Q: How can a small helical binder cover a site where greasy side chains lie among charged ones and exposed backbone? The target is a PTS EIIA type-4 domain-containing protein from Alcaligenaceae, and the minibinder has 71 residues.

Target: MTTLALIAHTPLASALSECAQHVLGQIDNYVFFDIEPDVDPESKAQELIAQLKSMLGPDQQVLILADLGGATPANIGARVVRQLQDAGVKAHILSGTNACMLLNAVRYRDQPMEQLCQSIFEGGKKGMKCVDLAPND

Starting binder: SNLTPRQRIARAERTLRRGVREGLATQDDLDTFLVLMEQGQGTEETVEQNARFAERLVANALRRGRERRAQ

Backbone model:
Amino acid sequence: MTTLALIAHTPLASALSECAQHVLGQIDNYVFFDIEPDVDPESKAQELIAQLKSMLGPDQQVLILADLGGATPANIGARVVRQLQDAGVKAHILSGTNACMLLNAVRYRDQPMEQLCQSIFEGGKKGMKCVDLAPND
Amino acid sequence: SNLTPRQRIARAERTLRRGVREGLATQDDLDTFLVLMEQGQGTEETVEQNARFAERLVANALRRGRERRAQ
């Protein structure tokens, strides 16, 4: 099973989490972090690591979802993933998160990491389309 | 019950459609269900995950509907 985390610019992590929990109800083994512009990245990374480690059972893996690759929230998430990996925890980070990616992360969370990441990307891409405006007959 | 995962998904959809007709769920609940189920992969490896997900969507939609009526 995968422990999930969402890290994003304030207020996007809490807003997406509310959306997902509206659709799915309470999401177990899940945390989210809204990142303020003036955050200390190292201090925030240590806070996140402590929370994620407290949630882990044996053989559990961690997946972090981030909003914008290369921005501060994703960079903090990358620091966390590297330190978890150094501690022997299978961990990965994805960026570009949309609502469909988060919902499909919950749907497929029992998959092995490589398959899970693929399923999340495919779900996110399926959710991005030019909306068909044909009449409803 | 010995339903297949695909039969469980079909039952979930019927249950939600009934909930909408009876005012126990919203049209948005149904639209969201249909979109998310269409996004699911149709492989044998994923069909059980999709069935559990469908059942979760419907259970939560009906729970929210009961909470609205209890106001």
């Amino acid at each position: 099973m995968t422990t999930l985390a969402l890290i994003a610019h304030t207020p996007l992590a809490s807003a997406l989490s509310e959306c997902a929990q509206h659709v799915l109800g309470q999401i177990d083994n899940y945390v989210f972090f809204d990142i303020e512009p003036d955050v200390d990245p190292e201090s925030k990374a240590q806070e996140l690591i402590a929370q994620l480690k407290s949630m882990l059972g044996p053989d559990q893996q961690v997946l972090i979802l981030a909003d914008l690759g290369g921005a501060t929230p994703a960079n903090i998430g990358a620091r966390v993933v590297r330190q978890l990996q150094d501690a022997g925890v299978k961990a990965h980070i994805l960026s570009g998160t949309n609502a469909c990616m988060l919902l499909n992360a919950v749907r497929y969370r029992d998959q092995p990491m490589e398959q899970l990441c693929q399923s999340i990307f495919e779900g996110g891409k399926k959710g991005m389309k030019c909306v068909d405006l044909a009449p409803n007959d | 019950s010995n339903l297949t995962p695909r039969q469980r998904i079909a039952r979930a959809e019927r249950t939600l459609r009934r909930g909408v007709r009876e005012g126990l769920a919203t049209q948005d609940d149904l639209d969201t269900f249909l979109v998310l189920m269409e996004q699911g992969q149709g492989t044998e490896e994923t069909v059980e995950q999709n069935a559990r997900f469908a059942e979760r969507l419907v259970a939560n939609a009906l729970r929210r509907g009961r909470e609205r009526r209890a106001q």

A: It has to bury nonpolar surface while finding partners for the polar groups it shields from water. All structures and binding outcomes here are computed predictions, with no laboratory measurement behind them.

Q: Taking the start as the current lead, does the G19A variant bind more tightly?

A: No, predicted binding is essentially unchanged, so glycine stays. Neither residue keeps a steady contact with the target from this spot in helix 1.

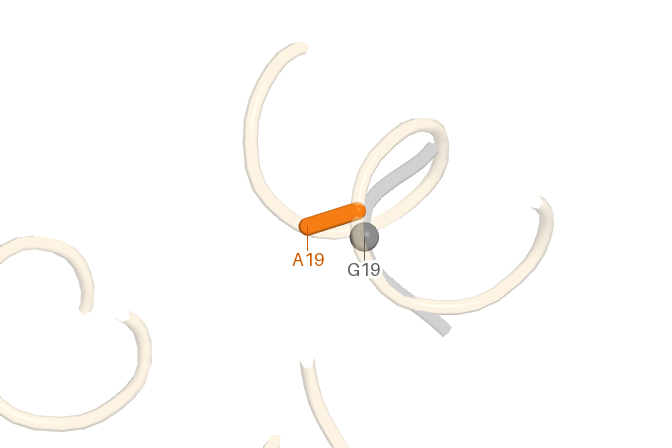
G19A, with the old side chain gray and the new one orange; target residues, blue in other close-ups, are too distant to appear. The close-ups each come from a single predicted structure, whose polar contacts are dashed; the description keeps to bonds found in a majority of the models.

Q: Is R52M+F53E an improvement or a regression?

A: A large predicted regression. In the lead's helix 3, R52 forms a salt bridge with target D110, and F53 rests against target L24 and R107. The variant cannot be placed reliably on the target, so its contacts are unknown, and neither change can be singled out.

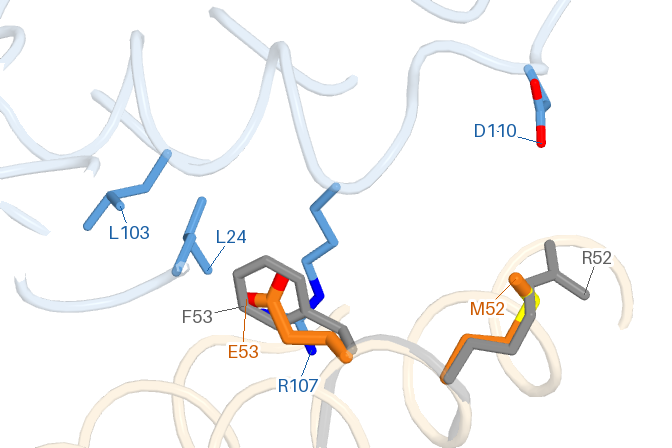
R52M+F53E, with target L24, L103, R107 and D110.

Q: What's the likely effect of Q41H?

A: No real change is expected. This loop position keeps its backbone hydrogen bond to target Y108 and trades a hydrogen bond to target E122 for packing against Y108, S119 and E122. Binder R52 also loses its salt bridge, so gains and losses may cancel. Q41 stays.

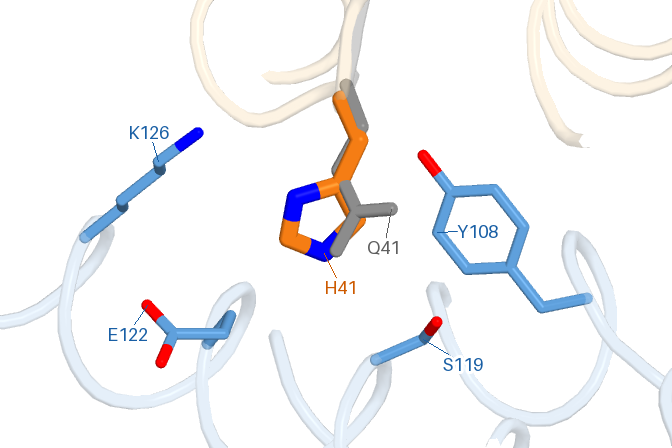
Q41H beside target Y108, S119, E122 and K126.

Q: Would N50Q be preferred over the current lead?

A: No, the lead is predicted to bind better. N50, in helix 3, hydrogen-bonds to target Y108, whereas glutamine finds no steady partner. Nearby contacts shift too, with binder Q41 losing its hydrogen bonds and binder E45 reaching target R107 and Y108. The extra methylene probably spoils the spacing.

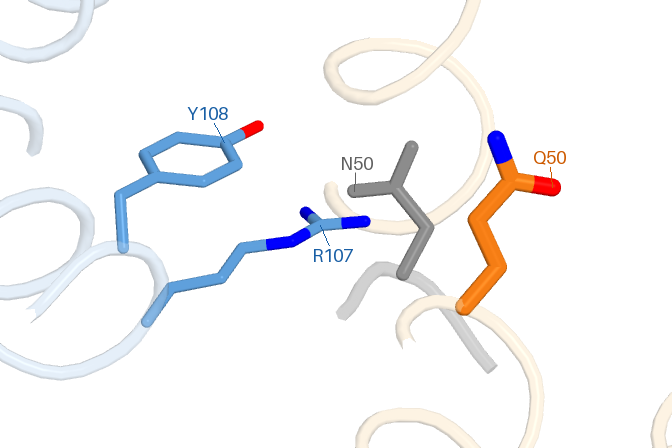
N50Q near target R107 and Y108.

Q: Is binding worse or better with Q49L?

A: Better, by prediction, and this becomes the current lead. The helix 3 glutamine lies against target Y108 and hydrogen-bonds to target Q111, while leucine packs against both. Covering the tyrosine ring with a nonpolar group seems to outweigh losing that bond and one from binder E45 to target Q115.

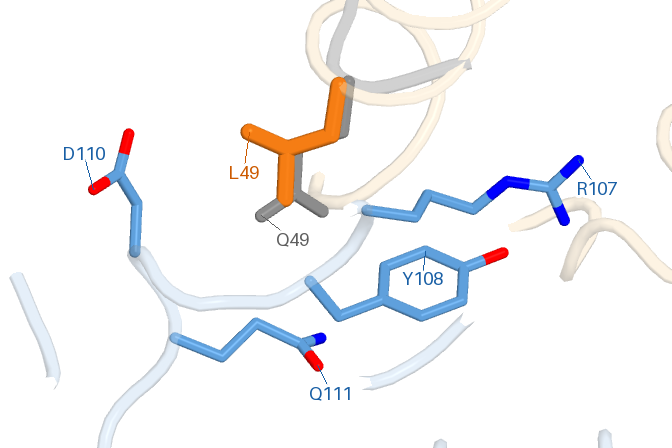
Q49L among target R107, Y108, D110 and Q111.

Q: Does L36E+R64Y bind more tightly than this new lead?

A: No, predicted binding is much weaker. In helix 2, glutamate gives up leucine's packing against target L103 for a salt bridge to target R107. In helix 3, tyrosine still touches target H22 but lacks arginine's hydrogen bond to its backbone. Either loss could be responsible.

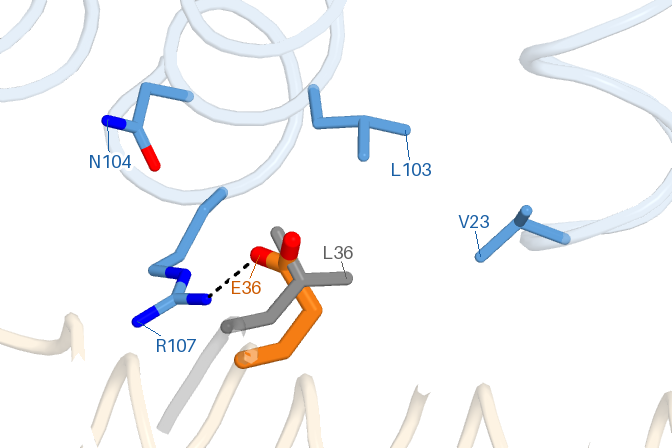
L36E, with target V23, L103, N104 and R107.

Q: Is T32I+L57V an improvement or a regression?

A: A predicted improvement, and both changes carry forward. Position 32 in helix 2 and position 57 in helix 3 touch target V23 before and after. Replacing threonine's hydroxyl may give that valine a better nonpolar neighbor, and binder N50 gains a hydrogen bond to target R107, but the credit belongs to the pair.

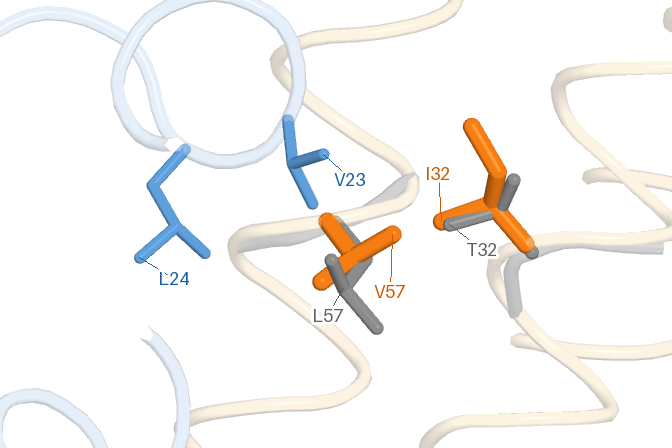
T32I+L57V beside target V23 and L24.

Q: What's the likely effect of L49R?

A: A predicted loss in binding. Arginine keeps the contact with target Y108, adds one with R107 and pairs with D110, but drops leucine's packing against target Q111. An exposed salt bridge may be worth less here than a compact hydrophobic contact.

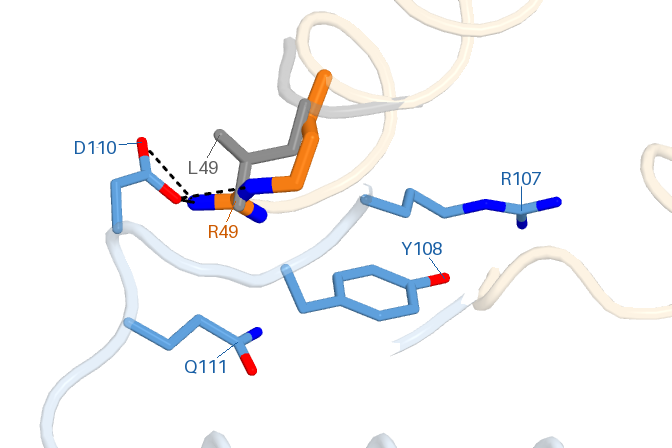
L49R among target R107, Y108, D110 and Q111.

Q: Would F53I be preferred for engaging the target?

A: No, the current lead is expected to bind better. Isoleucine touches the same target residues, L24 and R107, though binder R56 no longer packs against L24. The broad aromatic ring probably fills this space better than a smaller, branched chain.

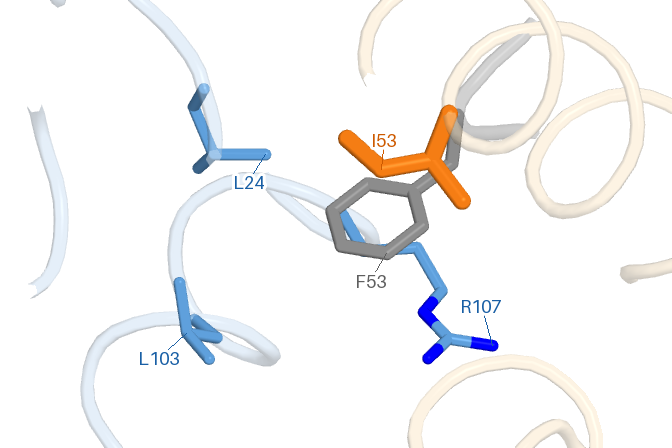
F53I, with target L24, L103 and R107.

Q: Is binding worse or better with V57I?

A: Neither, as modelled, so valine stays. It sits against target V23, whereas isoleucine only grazes V23 and L24. New packing of binder Q41 against target Y108, and binder F53 against target L103, may compensate.

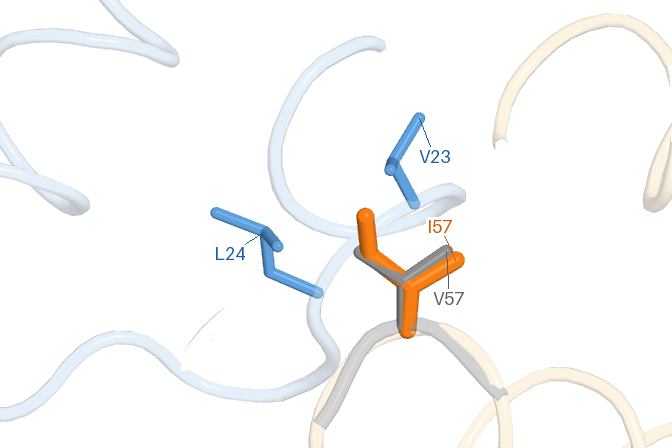
V57I near target V23 and L24.

Q: Does the L36Y variant bind more tightly?

A: No, computed binding is far weaker. Tyrosine retains leucine's contact with target L103 and its backbone hydrogen bond to target R107, and also reaches target C100. However, binder Q39 loses its own contact with C100 and its hydrogen bond to target N104. The bulkier ring may be crowding out a useful neighbor.

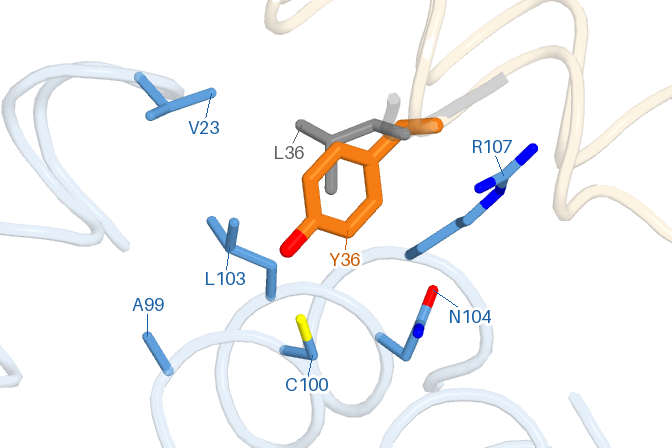
L36Y among target V23, A99, C100, L103, N104 and R107.

Q: Is L36F+G40V an improvement or a regression?

A: A large regression in predicted binding. Phenylalanine spreads across target C100, L103 and R107, and binder Q39 again loses C100. In the loop, glycine skims target R107 and Y108, and valine only R107. Crowding at position 36 would fit, though G40V may contribute.

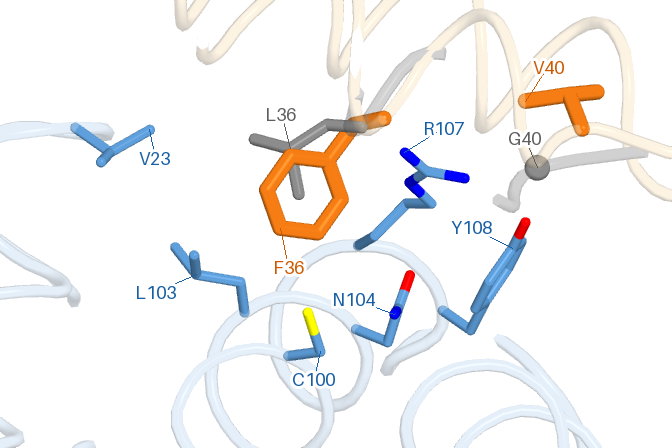
L36F+G40V, with target V23, C100, L103, N104, R107 and Y108.

Q: What's the likely effect of L49K?

A: Binding is predicted to weaken. Lysine stays against target Y108 but leaves Q111, and it forms a salt bridge with target D110 while binder R52 loses its own. As with arginine, positive charge seems a poor exchange for leucine's packing.

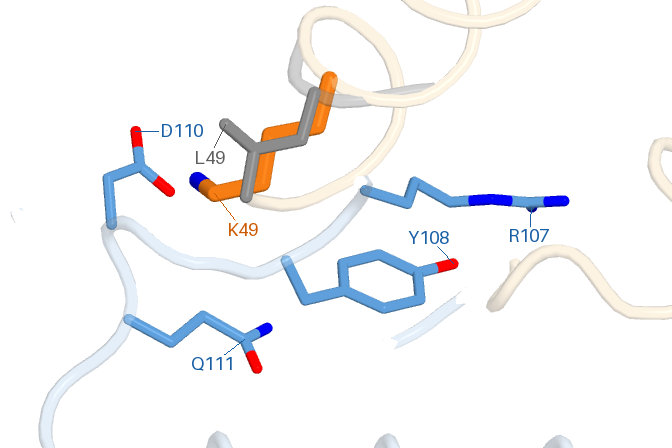
L49K beside target R107, Y108, D110 and Q111.

Q: Would M37T+Q41W be preferred over the current lead?

A: No, the predictions favor the lead. Position 37, in helix 2, only brushes target R107 either way. Q41 has no steady contact in this lead, while tryptophan makes a backbone hydrogen bond to target Y108 and lies against target Q118 and S119. These contacts don't explain the loss.

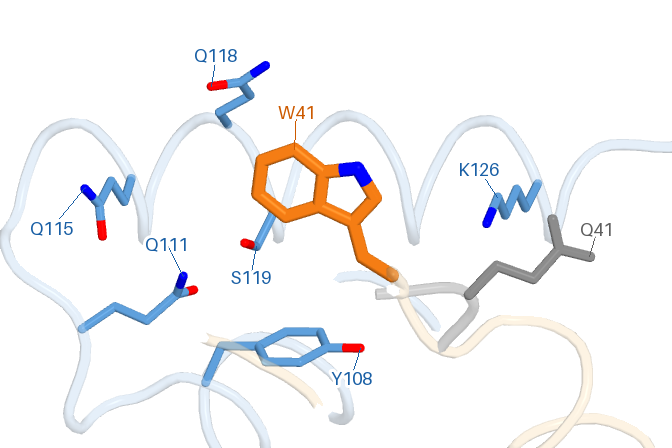
Q41W, with target Y108, Q111, Q115, Q118, S119 and K126.

Q: Is binding worse or better with L36F+R64G?

A: Much worse, by prediction. Phenylalanine again reaches target C100, and binder Q39 loses hold of both C100 and target N104. Glycine also removes arginine's packing and hydrogen bonding with target H22, and may loosen helix 3. The two effects cannot be separated.

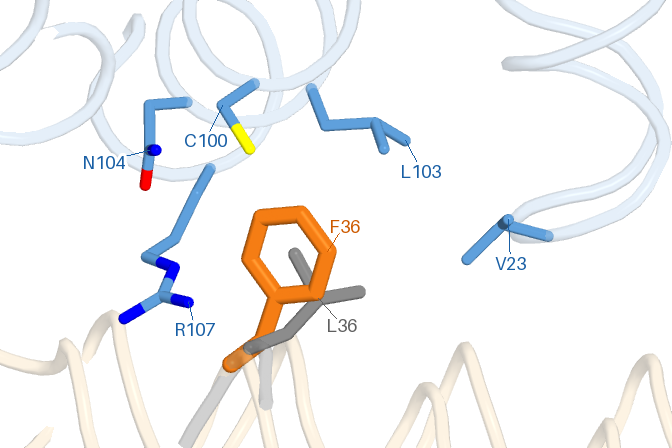
L36F among target V23, C100, L103, N104 and R107.

Q: Does N50D+R64K bind more tightly?

A: No, predicted binding is about the same, and the lead stands. Aspartate turns asparagine's hydrogen bond with target R107 into a salt bridge, and adds packing to its hydrogen bond with target Y108. Lysine hydrogen-bonds to target H22 but lacks arginine's packing there.

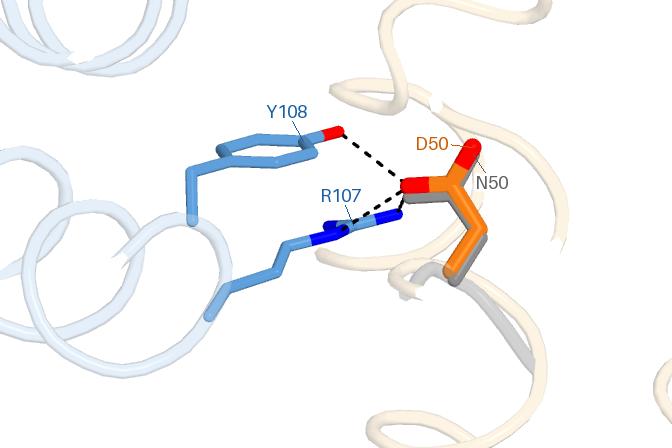
N50D beside target R107 and Y108.

Q: Is N50V+R56I an improvement or a regression?

A: A large predicted regression. Valine touches target Y108 but cannot make asparagine's hydrogen bonds to R107 and Y108. Further along helix 3, isoleucine stays against target L24 but loses arginine's bonds to the backbone of target L24 and Q26. Both changes plausibly leave polar groups without partners.

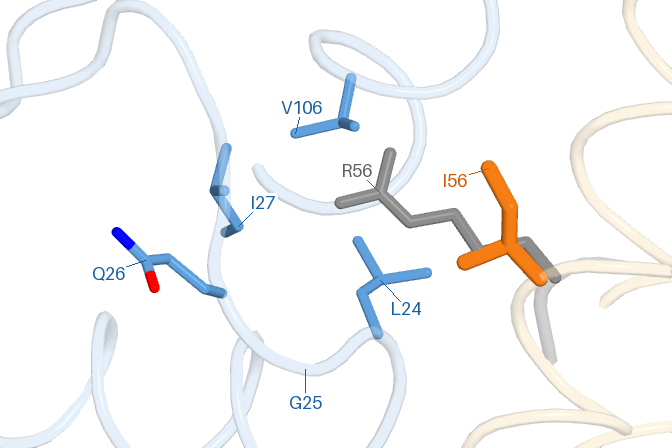
R56I, with target L24, G25, Q26, I27 and V106.

Q: What's the likely effect of N50D alone?

A: A predicted gain in binding, and it becomes the current lead. Aspartate again pairs with target R107 and both hydrogen-bonds to and packs against target Y108. Adding charge at asparagine's length seems to outweigh losing binder Q39's backbone bond to target K126 and binder L49's contact with target Q111. This suggests that R64K offsets the benefit when the two are combined.

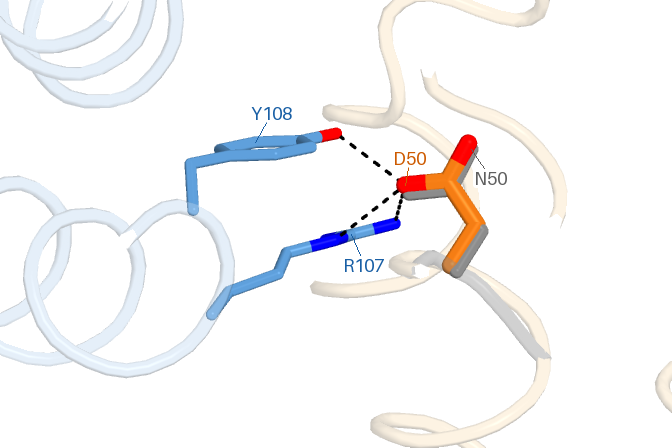
N50D, with target R107 and Y108.

Q: Would V35E+V47L be preferred over that lead?

A: Yes, it is predicted to bind better, and both changes are kept. Neither valine has a steady target contact. In helix 2, E35 now forms a salt bridge with target K129, while L47 in helix 3 still has no partner on the target. Binder Q39 gains packing against target G123, and binder L49 regains target Q111. The charge pair is a plausible cause, but L47 could help indirectly.

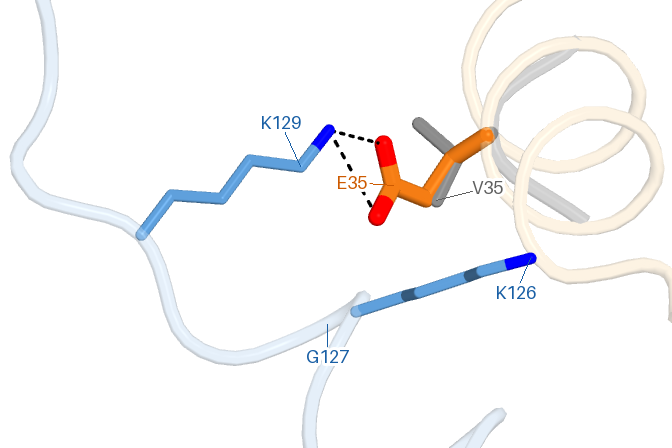
V35E near target K126, G127 and K129.

Q: Which design comes out best overall?

A: The one carrying T32I+V35E+V47L+Q49L+N50D+L57V. It is predicted to bind far better than the start, with a confidently modelled interface.

Its sequence: SNLTPRQRIARAERTLRRGVREGLATQDDLDIFLELMEQGQGTEETLELDARFAERVVANALRRGRERRAQ

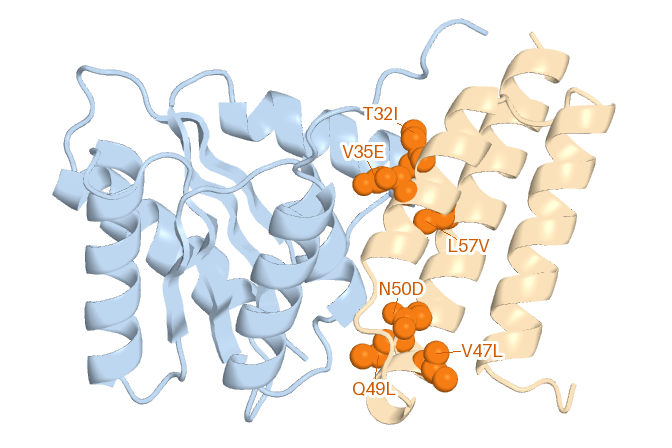
The whole final complex, with the target pale blue, the binder pale orange and side chains that differ from the start as orange spheres.

Q: What does this target want from a binder?

A: The predictions favor nonpolar side chains of well-matched size: L36 against target L103, aromatic F53 against target L24 and R107, L49 against target Y108, and the I32 and V57 pair against target V23.

Around these, they favor a short acid at binder position 50 for target R107 and Y108. In the best model, binder E35 and E38 pair with target K129, binder R52 pairs with target D110, and binder Q39 hydrogen-bonds to target N104. Binder R56, N60 and R64 hydrogen-bond to the target's backbone between H22 and Q26. No variant isolates these supporting residues.

The predictions argue against tyrosine at 36, positive charge at 49, the longer glutamine at 50 and isoleucine at 53. On the less direct evidence of paired changes, they also discourage phenylalanine or glutamate at 36, and stripping the hydrogen-bonding side chains from 50 and 56.